The target was a ChsH2 C-terminal OB-fold domain-containing protein from Actinomycetota, or possibly one domain of it: MEVTRQVQGTWDLSTFKFRIEGAGINNMLKEMKEAKLLGNRCHQCGTVYLPANFYCRKCHIAIHEPAEISDHGEVMSYTIGYADVRGNPLDEPRVSLMVKLDGSDTWIMGAGEDMKPEDVHIGMRVKIKWAEQRVGNLQDMESFIPE

The starting design was a 94-residue minibinder: QQEYEVDFGFMSPEMLEDMLDQFEDDEDLDEFLFNITWFLYQVKKQGPENLAAKAEEFIRQTGLSDKQAEVFRQFVSALVQQGGEKYTDRFRRQ

Computed backbone of the complex, before any changes:
Amino acid sequence: MEVTRQVQGTWDLSTFKFRIEGAGINNMLKEMKEAKLLGNRCHQCGTVYLPANFYCRKCHIAIHEPAEISDHGEVMSYTIGYADVRGNPLDEPRVSLMVKLDGSDTWIMGAGEDMKPEDVHIGMRVKIKWAEQRVGNLQDMESFIPE
Amino acid sequence: QQEYEVDFGFMSPEMLEDMLDQFEDDEDLDEFLFNITWFLYQVKKQGPENLAAKAEEFIRQTGLSDKQAEVFRQFVSALVQQGGEKYTDRFRRQ
Repeated sequence: MEVTRQVQGTWDLSTFKFRIEGAGINNMLKEMKEAKLLGNRCHQCGTVYLPANFYCRKCHIAIHEPAEISDHGEVMSYTIGYADVRGNPLDEPRVSLMVKLDGSDTWIMGAGEDMKPEDVHIGMRVKIKWAEQRVGNLQDMESFIPE
Repeated sequence: QQEYEVDFGFMSPEMLEDMLDQFEDDEDLDEFLFNITWFLYQVKKQGPENLAAKAEEFIRQTGLSDKQAEVFRQFVSALVQQGGEKYTDRFRRQ
């Protein structure tokens, strides 16, 4: 694996370039280009993982069975950010969500958009806001919005 | 197959190499890197507020292996410790 570092402006993170060789994650990314989600199901216990993990955490075995997962789900936890790390008030509150998509047994992280902080609650129904032009990459999933 | 860029400016190349060398299985490493990429992408969009809490929730709920979670926590610890100032001092060479 080759390591490359880059400076990023607003976040100030260096970049590291790599390629994912595993077919499972690459298949998931390909389906995202079509605004579809593909996770992996454990053939032993039936647990469905998203992102498309290659190992079942309960059974400790490799898993490769594709499972269709809905782009609709529910908020399982959330954080509303009103201040930055130094305690200065933010201009706008930031909504951070952990969402369990229908059909998945794991939760994924995403930003909440088009929702007021006071309306956010556990059990709130959300859906993925897909990019209009998708390329088979993480950026194809922009945020979560109310269902 | 797609090439990814992930920001690791908060850690030295040696730390990154040591982190990645803990994985012997290419699929386990691929999965780890993808989940790190996902996490960093979301944190970049959401800002660094409550970063430790966001990371721990991600680790617990996304279904990482025990090894992946252990290494992920090392990554997050470095990220939290190094804050914003490391992003300006530890950048790519061209």

The binder's first strand paired with the target's backbone at F16 and F18. Its second helix laid F34 and W38 against a hydrophobic surface that included target I25, M28, P51, I108 and L138, while its third helix met target M98, W107 and M109. All structures and outcomes here were computed, and none was measured in a laboratory. Each candidate was built on the working design, the best sequence up to that point.

The first candidate, Y4E with D25E, showed no real change in predicted affinity and was set aside. Binder Y4 had rested against target F18, I20 and L29. Glutamate lost L29 but kept the other two and the strand pairing, and it reached target N137 and L138, hydrogen bonding to the latter's backbone. These new contacts may have compensated for the missing ring. The binder's loop residue 25 lost its hydrogen bond to target Y55.

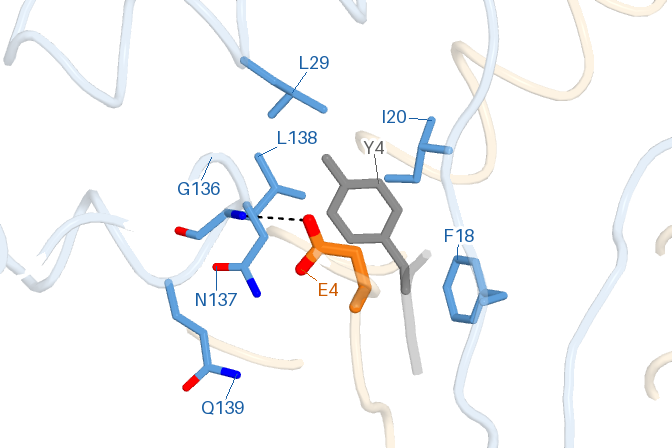
Y4E is shown near target F18, I20, L29 and L138, with the old side chain gray, the new one orange and target residues blue. Throughout, dashed lines are the polar contacts of just the one model drawn; the text follows the consensus of the predictions, so the two can differ.

Judged against the working design, the F39Y and T62L candidate had a looser predicted hold. Either ring at binder position 39, in the second helix, lay against target M109. In the third helix, T62 had hydrogen bonded to the backbone of target W107, whereas leucine, which has no hydroxyl, only grazed that area. The lost bond was a plausible cause, though neither substitution was tested alone.

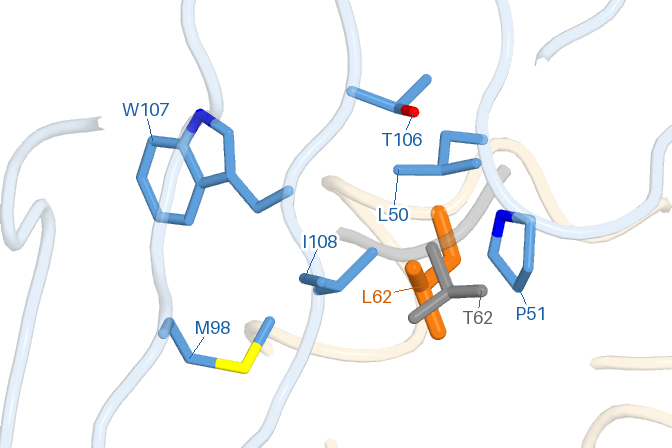
T62L is shown beside target L50, P51, W107 and I108.

The candidate carrying D30Y and T88G was predicted to bind about as well as the working design, which stayed in place. On the second helix, D30 had hydrogen bonded to the backbone of target E21 and G22. Tyrosine lay against those residues instead and still touched target I20, apparently an even trade of polar bonds for surface contact. Binder position 88, in the fourth helix, had no lasting contact in either form.

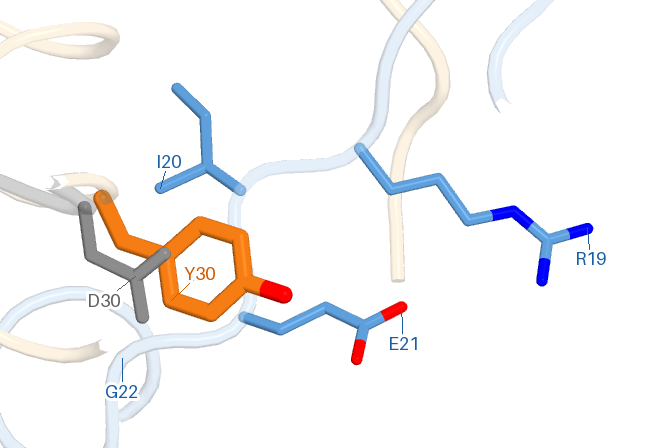
D30Y is shown beside target I20, E21 and G22.

For E31D with Q94N, the computed effect on binding was favorable, and both substitutions entered the working design. Aspartate, one methylene shorter, kept the second helix against target N53 and F54 and retained the hydrogen bond to the F54 backbone, while giving up one to N53. The binder's terminal residue 94 made no stable contact before or after. The shorter acid may have fitted this target loop better, but the local contacts did not explain the gain. Farther away, binder Q1 and Q2 acquired hydrogen bonds to target R19 and N137.

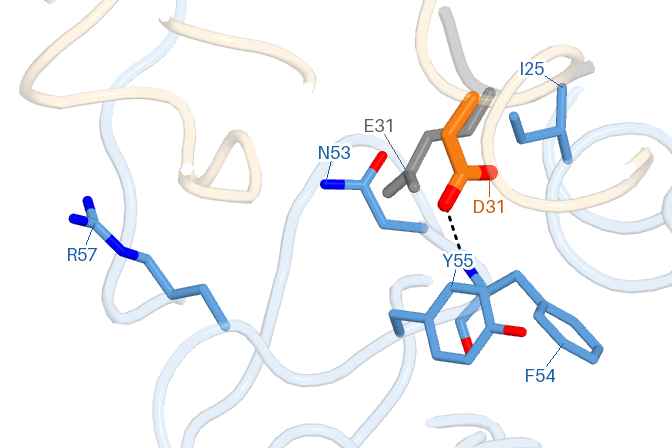
E31D is shown with target N53, F54, Y55 and R57.

Pairing Y4Q with K45E brought a large loss in predicted affinity. Glutamine preserved the strand pairing and contact with target F18, but lost the tyrosine's contacts with target I20, L29 and N137. On the second helix, K45 had donated a hydrogen bond to the backbone of target E142, a role that glutamate's carboxylate could not fill. Two parts of the interface changed at once, so either could have been responsible.

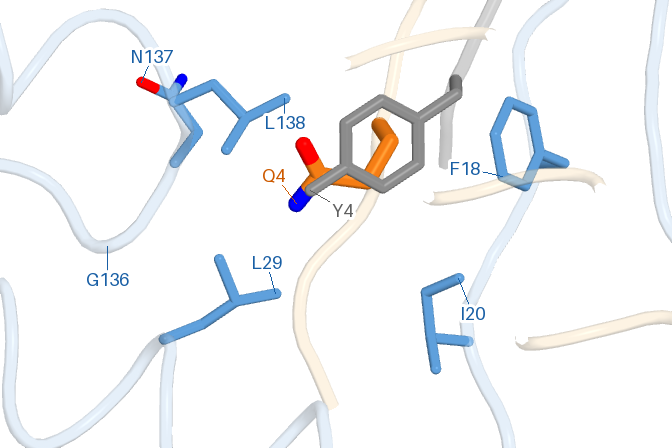
Y4Q is shown among target F18, I20, L29 and N137.

With G63I and T88Y, the modelled hold on the target was looser than the working design's. The binder's loop glycine had only brushed target Y49, R57 and T106, and isoleucine settled against all three. Tyrosine at binder position 88 found no steady partner. Added contact was therefore no guarantee of improvement. One possible explanation was that the loop needed glycine's backbone freedom, which a branched side chain restricts.

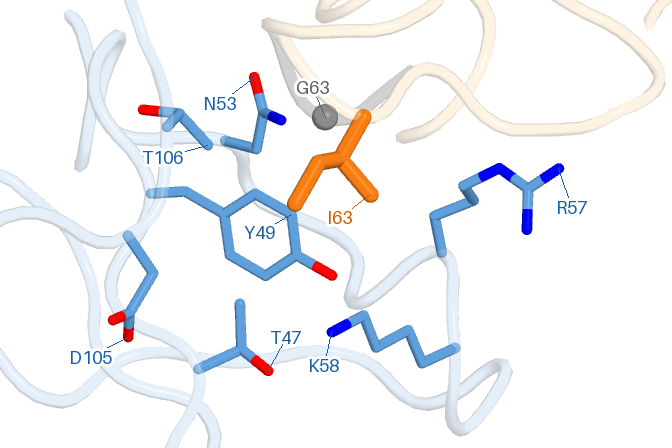
G63I is shown near target Y49, R57 and T106.

The D7Q and D26Q candidate was expected to be about as good a binder as the working design and was not kept. On the binder's strand, Q7 still touched target S14 but lacked the aspartate's hydrogen bond. At the start of the second helix, Q26 lost contact with target R5. Neither acid appeared essential, although new contacts elsewhere may have masked a cost.

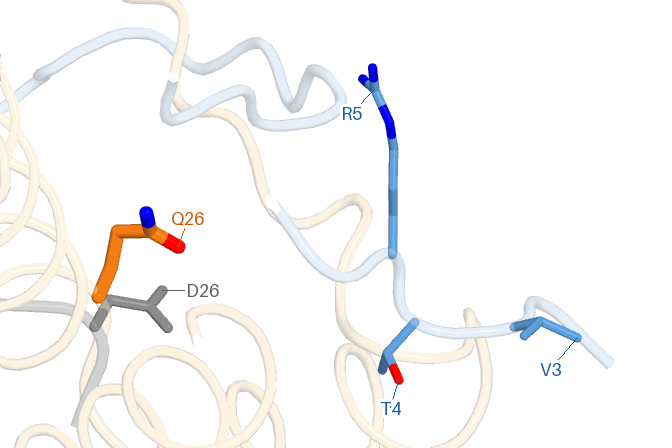
D26Q is shown with target V3, T4 and R5.

P13Q and L16F together had a favorable predicted effect, and both were carried forward. These positions in the binder's first helix faced an aromatic patch. Glutamine kept the proline's contact with target W11 and added a hydrogen bond to it. The binder's new F16 met target W11 and target F16, as leucine had, but offered them a broad ring. Aromatic packing, the added bond or both could have supplied the gain.

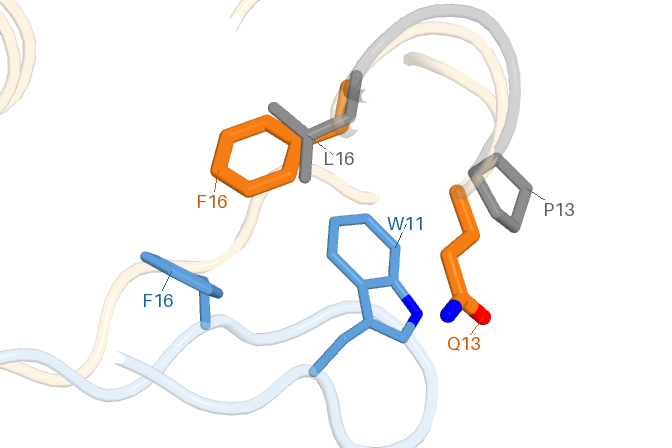
L16F and P13Q are shown against target W11 and F16.

Modelled against the target, V6L with F34L gave a loss in affinity. Leucine at binder position 6 reproduced the valine's strand pairing and its contact with target F18. Binder F34 had spanned target I20, I25, M28, L29, P51 and L138, and the smaller leucine no longer reached I20 or L29. This suggested that the pocket needed bulk as well as hydrophobic character, though V6L may have contributed.

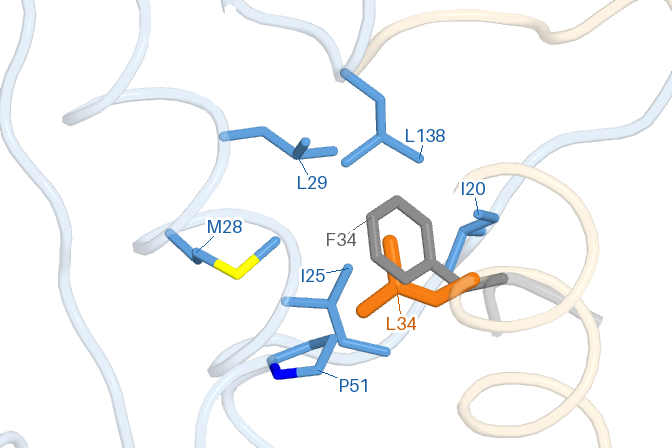
F34L is shown among target I20, I25, M28, L29, P51 and L138.

After E27D and E57D, the predicted hold was neither firmer nor looser, so the working design stood. Both shortened acids kept their partners: binder residue 27 in the second helix stayed against target F54, and residue 57 in the third stayed against target M98. D57 also hydrogen bonded to target S77, without evident benefit to the candidate.

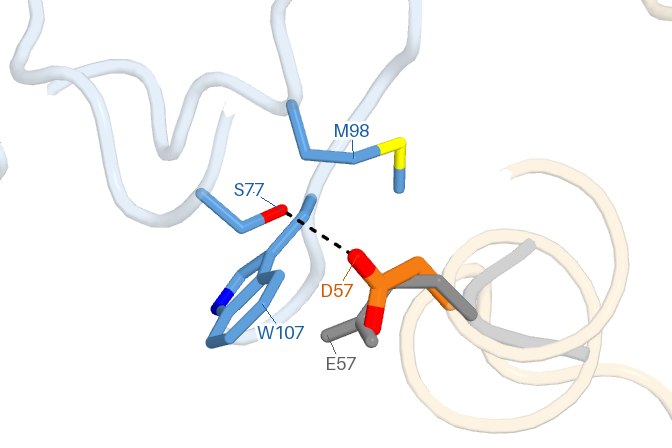
E57D is shown near target S77, M98 and W107.

The E5M and D28S candidate roughly matched the working design as a predicted binder and did not replace it. Methionine lay along target T15 and K17 as the strand's glutamate had, minus the hydrogen bond to T15. Serine in the second helix lost contact with target Y55, as did binder D25. The contacts with Y55 thus seemed dispensable here.

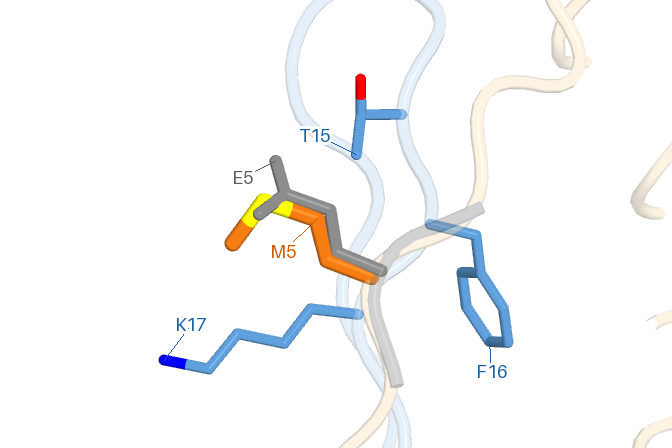
E5M is shown alongside target T15, F16 and K17.

The computed effect of Q1W with R92F was essentially null, and neither was retained. At the binder's amino terminus, tryptophan exchanged a hydrogen bond to target E21 for contact with target R19. Near the other end, F92 made no persistent contact. Large rings on these terminal loops seemed to add little, perhaps because no pocket enclosed them.

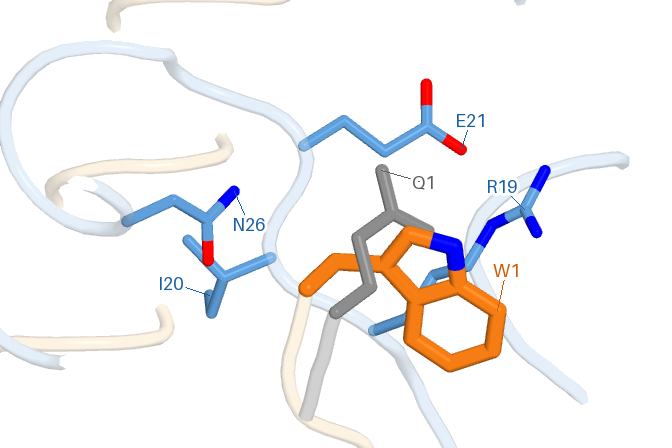
Q1W is shown near target R19, E21 and N26.

Combining Y4G and N50L produced a large drop in predicted affinity. Glycine still paired with the backbone of target F18, but the side-chain contacts with target F18, I20 and L138 disappeared. The binder's loop residue 50 moved from target T79 to S96. Position 4 was never changed alone, yet a pattern emerged: the tolerated glutamate had reached target I20 and L138, while glutamine and glycine did not. Bridging that gap may have mattered more than having a ring.

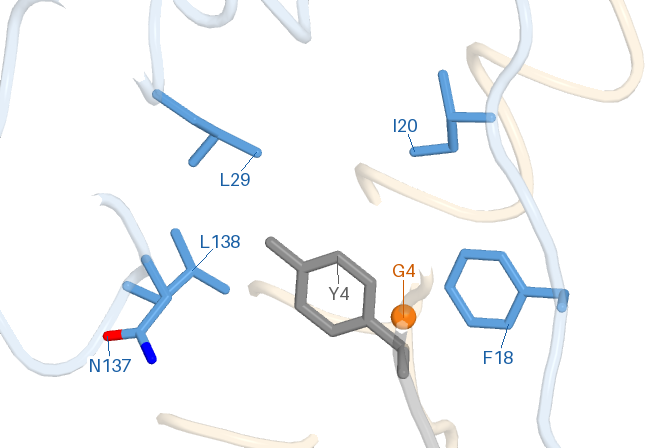
Y4G is shown with target F18, I20, L29 and L138.

Compared with the working design, the D28Q and L29K candidate held the target more loosely in the prediction. Glutamine only skimmed target Y55, binder residue 29 had no steady target contact in either form, and the binder shifted on the target. Since the earlier D28S candidate had tolerated losing Y55, suspicion fell on L29K. The leucine may have supported the binder's own fold from within the second helix, a job poorly suited to a charged lysine.

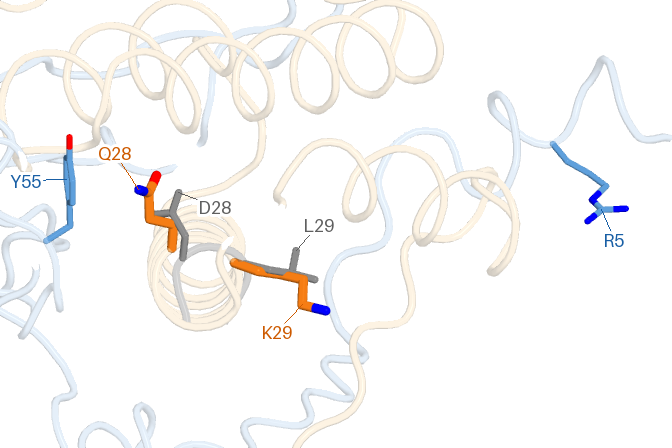
D28Q and L29K are shown with target R5 and Y55.

With Q61G and R93N, the candidate was predicted to bind about as well as the working design, which was left unchanged. Glycine in the third helix lost the glutamine's packing against target W107 but kept the hydrogen bond between their backbones, which requires no side chain. Binder residue 93 had no regular target partner before or after.

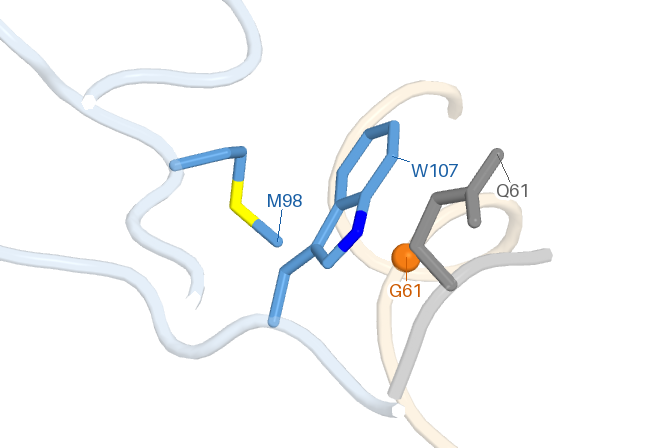
Q61G is shown beside target M98 and W107.

For F16Y with D28P, the predicted effect on binding was strongly unfavorable. Binder Y16 kept contact with target F16 but lost target W11, proline lost target Y55, and the binder changed position. The added hydroxyl may have suited the aromatic patch poorly, or proline, lacking a backbone amide hydrogen, may have disturbed the second helix. This candidate could not distinguish the two.

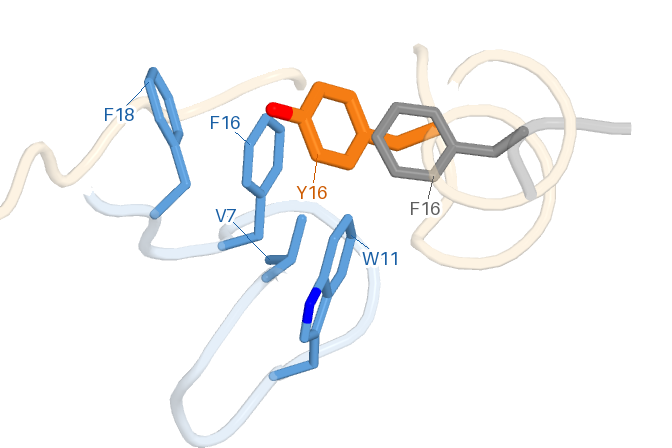
Binder F16Y is shown among target V7, W11, F16 and F18.

E57S with Q61L gave a loss in computed affinity. Both third-helix residues kept their contacts, serine with target M98 and leucine with target W107, including the backbone bond. Leucine also reached M98. These contacts did not account for the loss, particularly as aspartate at 57 and glycine at 61 had been tolerated.

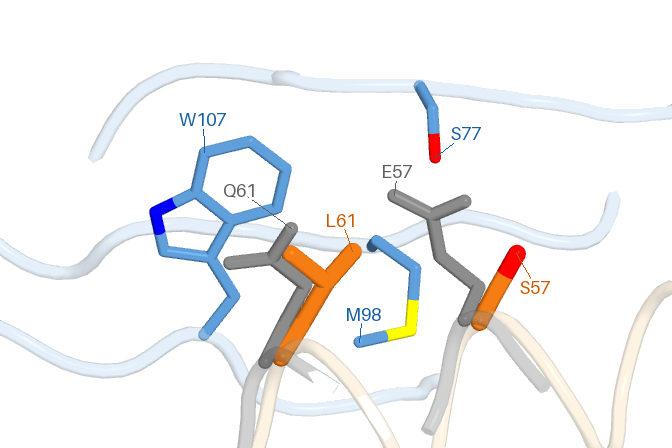
Q61L and E57S are shown near target S77, M98 and W107.

The best design overall carried E31D, Q94N, P13Q and L16F, had a confidently modelled interface, and was predicted to bind better than the start: QQEYEVDFGFMSQEMFEDMLDQFEDDEDLDDFLFNITWFLYQVKKQGPENLAAKAEEFIRQTGLSDKQAEVFRQFVSALVQQGGEKYTDRFRRN

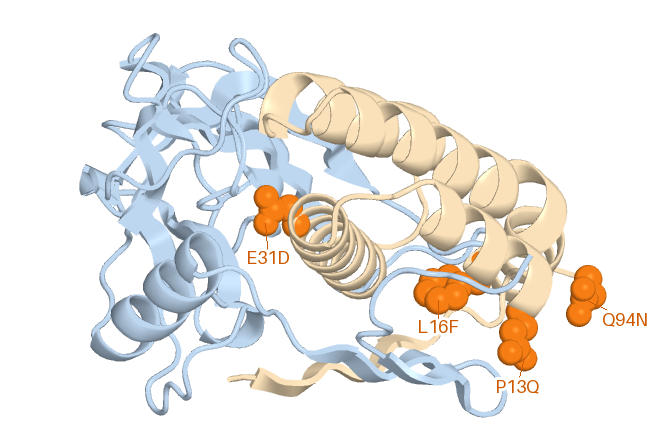
The whole final complex is shown with the target pale blue, the binder pale orange and the side chains that differ from the start as orange spheres.

The predictions favored a binder that paired its first strand with target S14, F16 and F18, with a side chain at position 4, such as tyrosine, that reached across to target I20 and L138. In the second helix, they favored a large hydrophobic ring at 34 and a short acid at 31 beside target N53 and F54. Binder W38 also lay against the hydrophobic surface, although it was never varied. In the first helix, glutamine at 13 and phenylalanine at 16 together suited target W11 and F16. The better designs also kept binder K45 and T62 as hydrogen bond donors to the target's backbone, along with glycine at 63 and leucine at 29.

Because substitutions came in pairs, these preferences remained inferences. Within that limit, the predictions argued against losing the reach of binder position 4, shrinking 34, reversing the charge at 45, placing bulky aliphatic residues at 62 or 63, or charging 29. They also disfavored tyrosine at 16 together with proline at 28, and serine at 57 together with leucine at 61.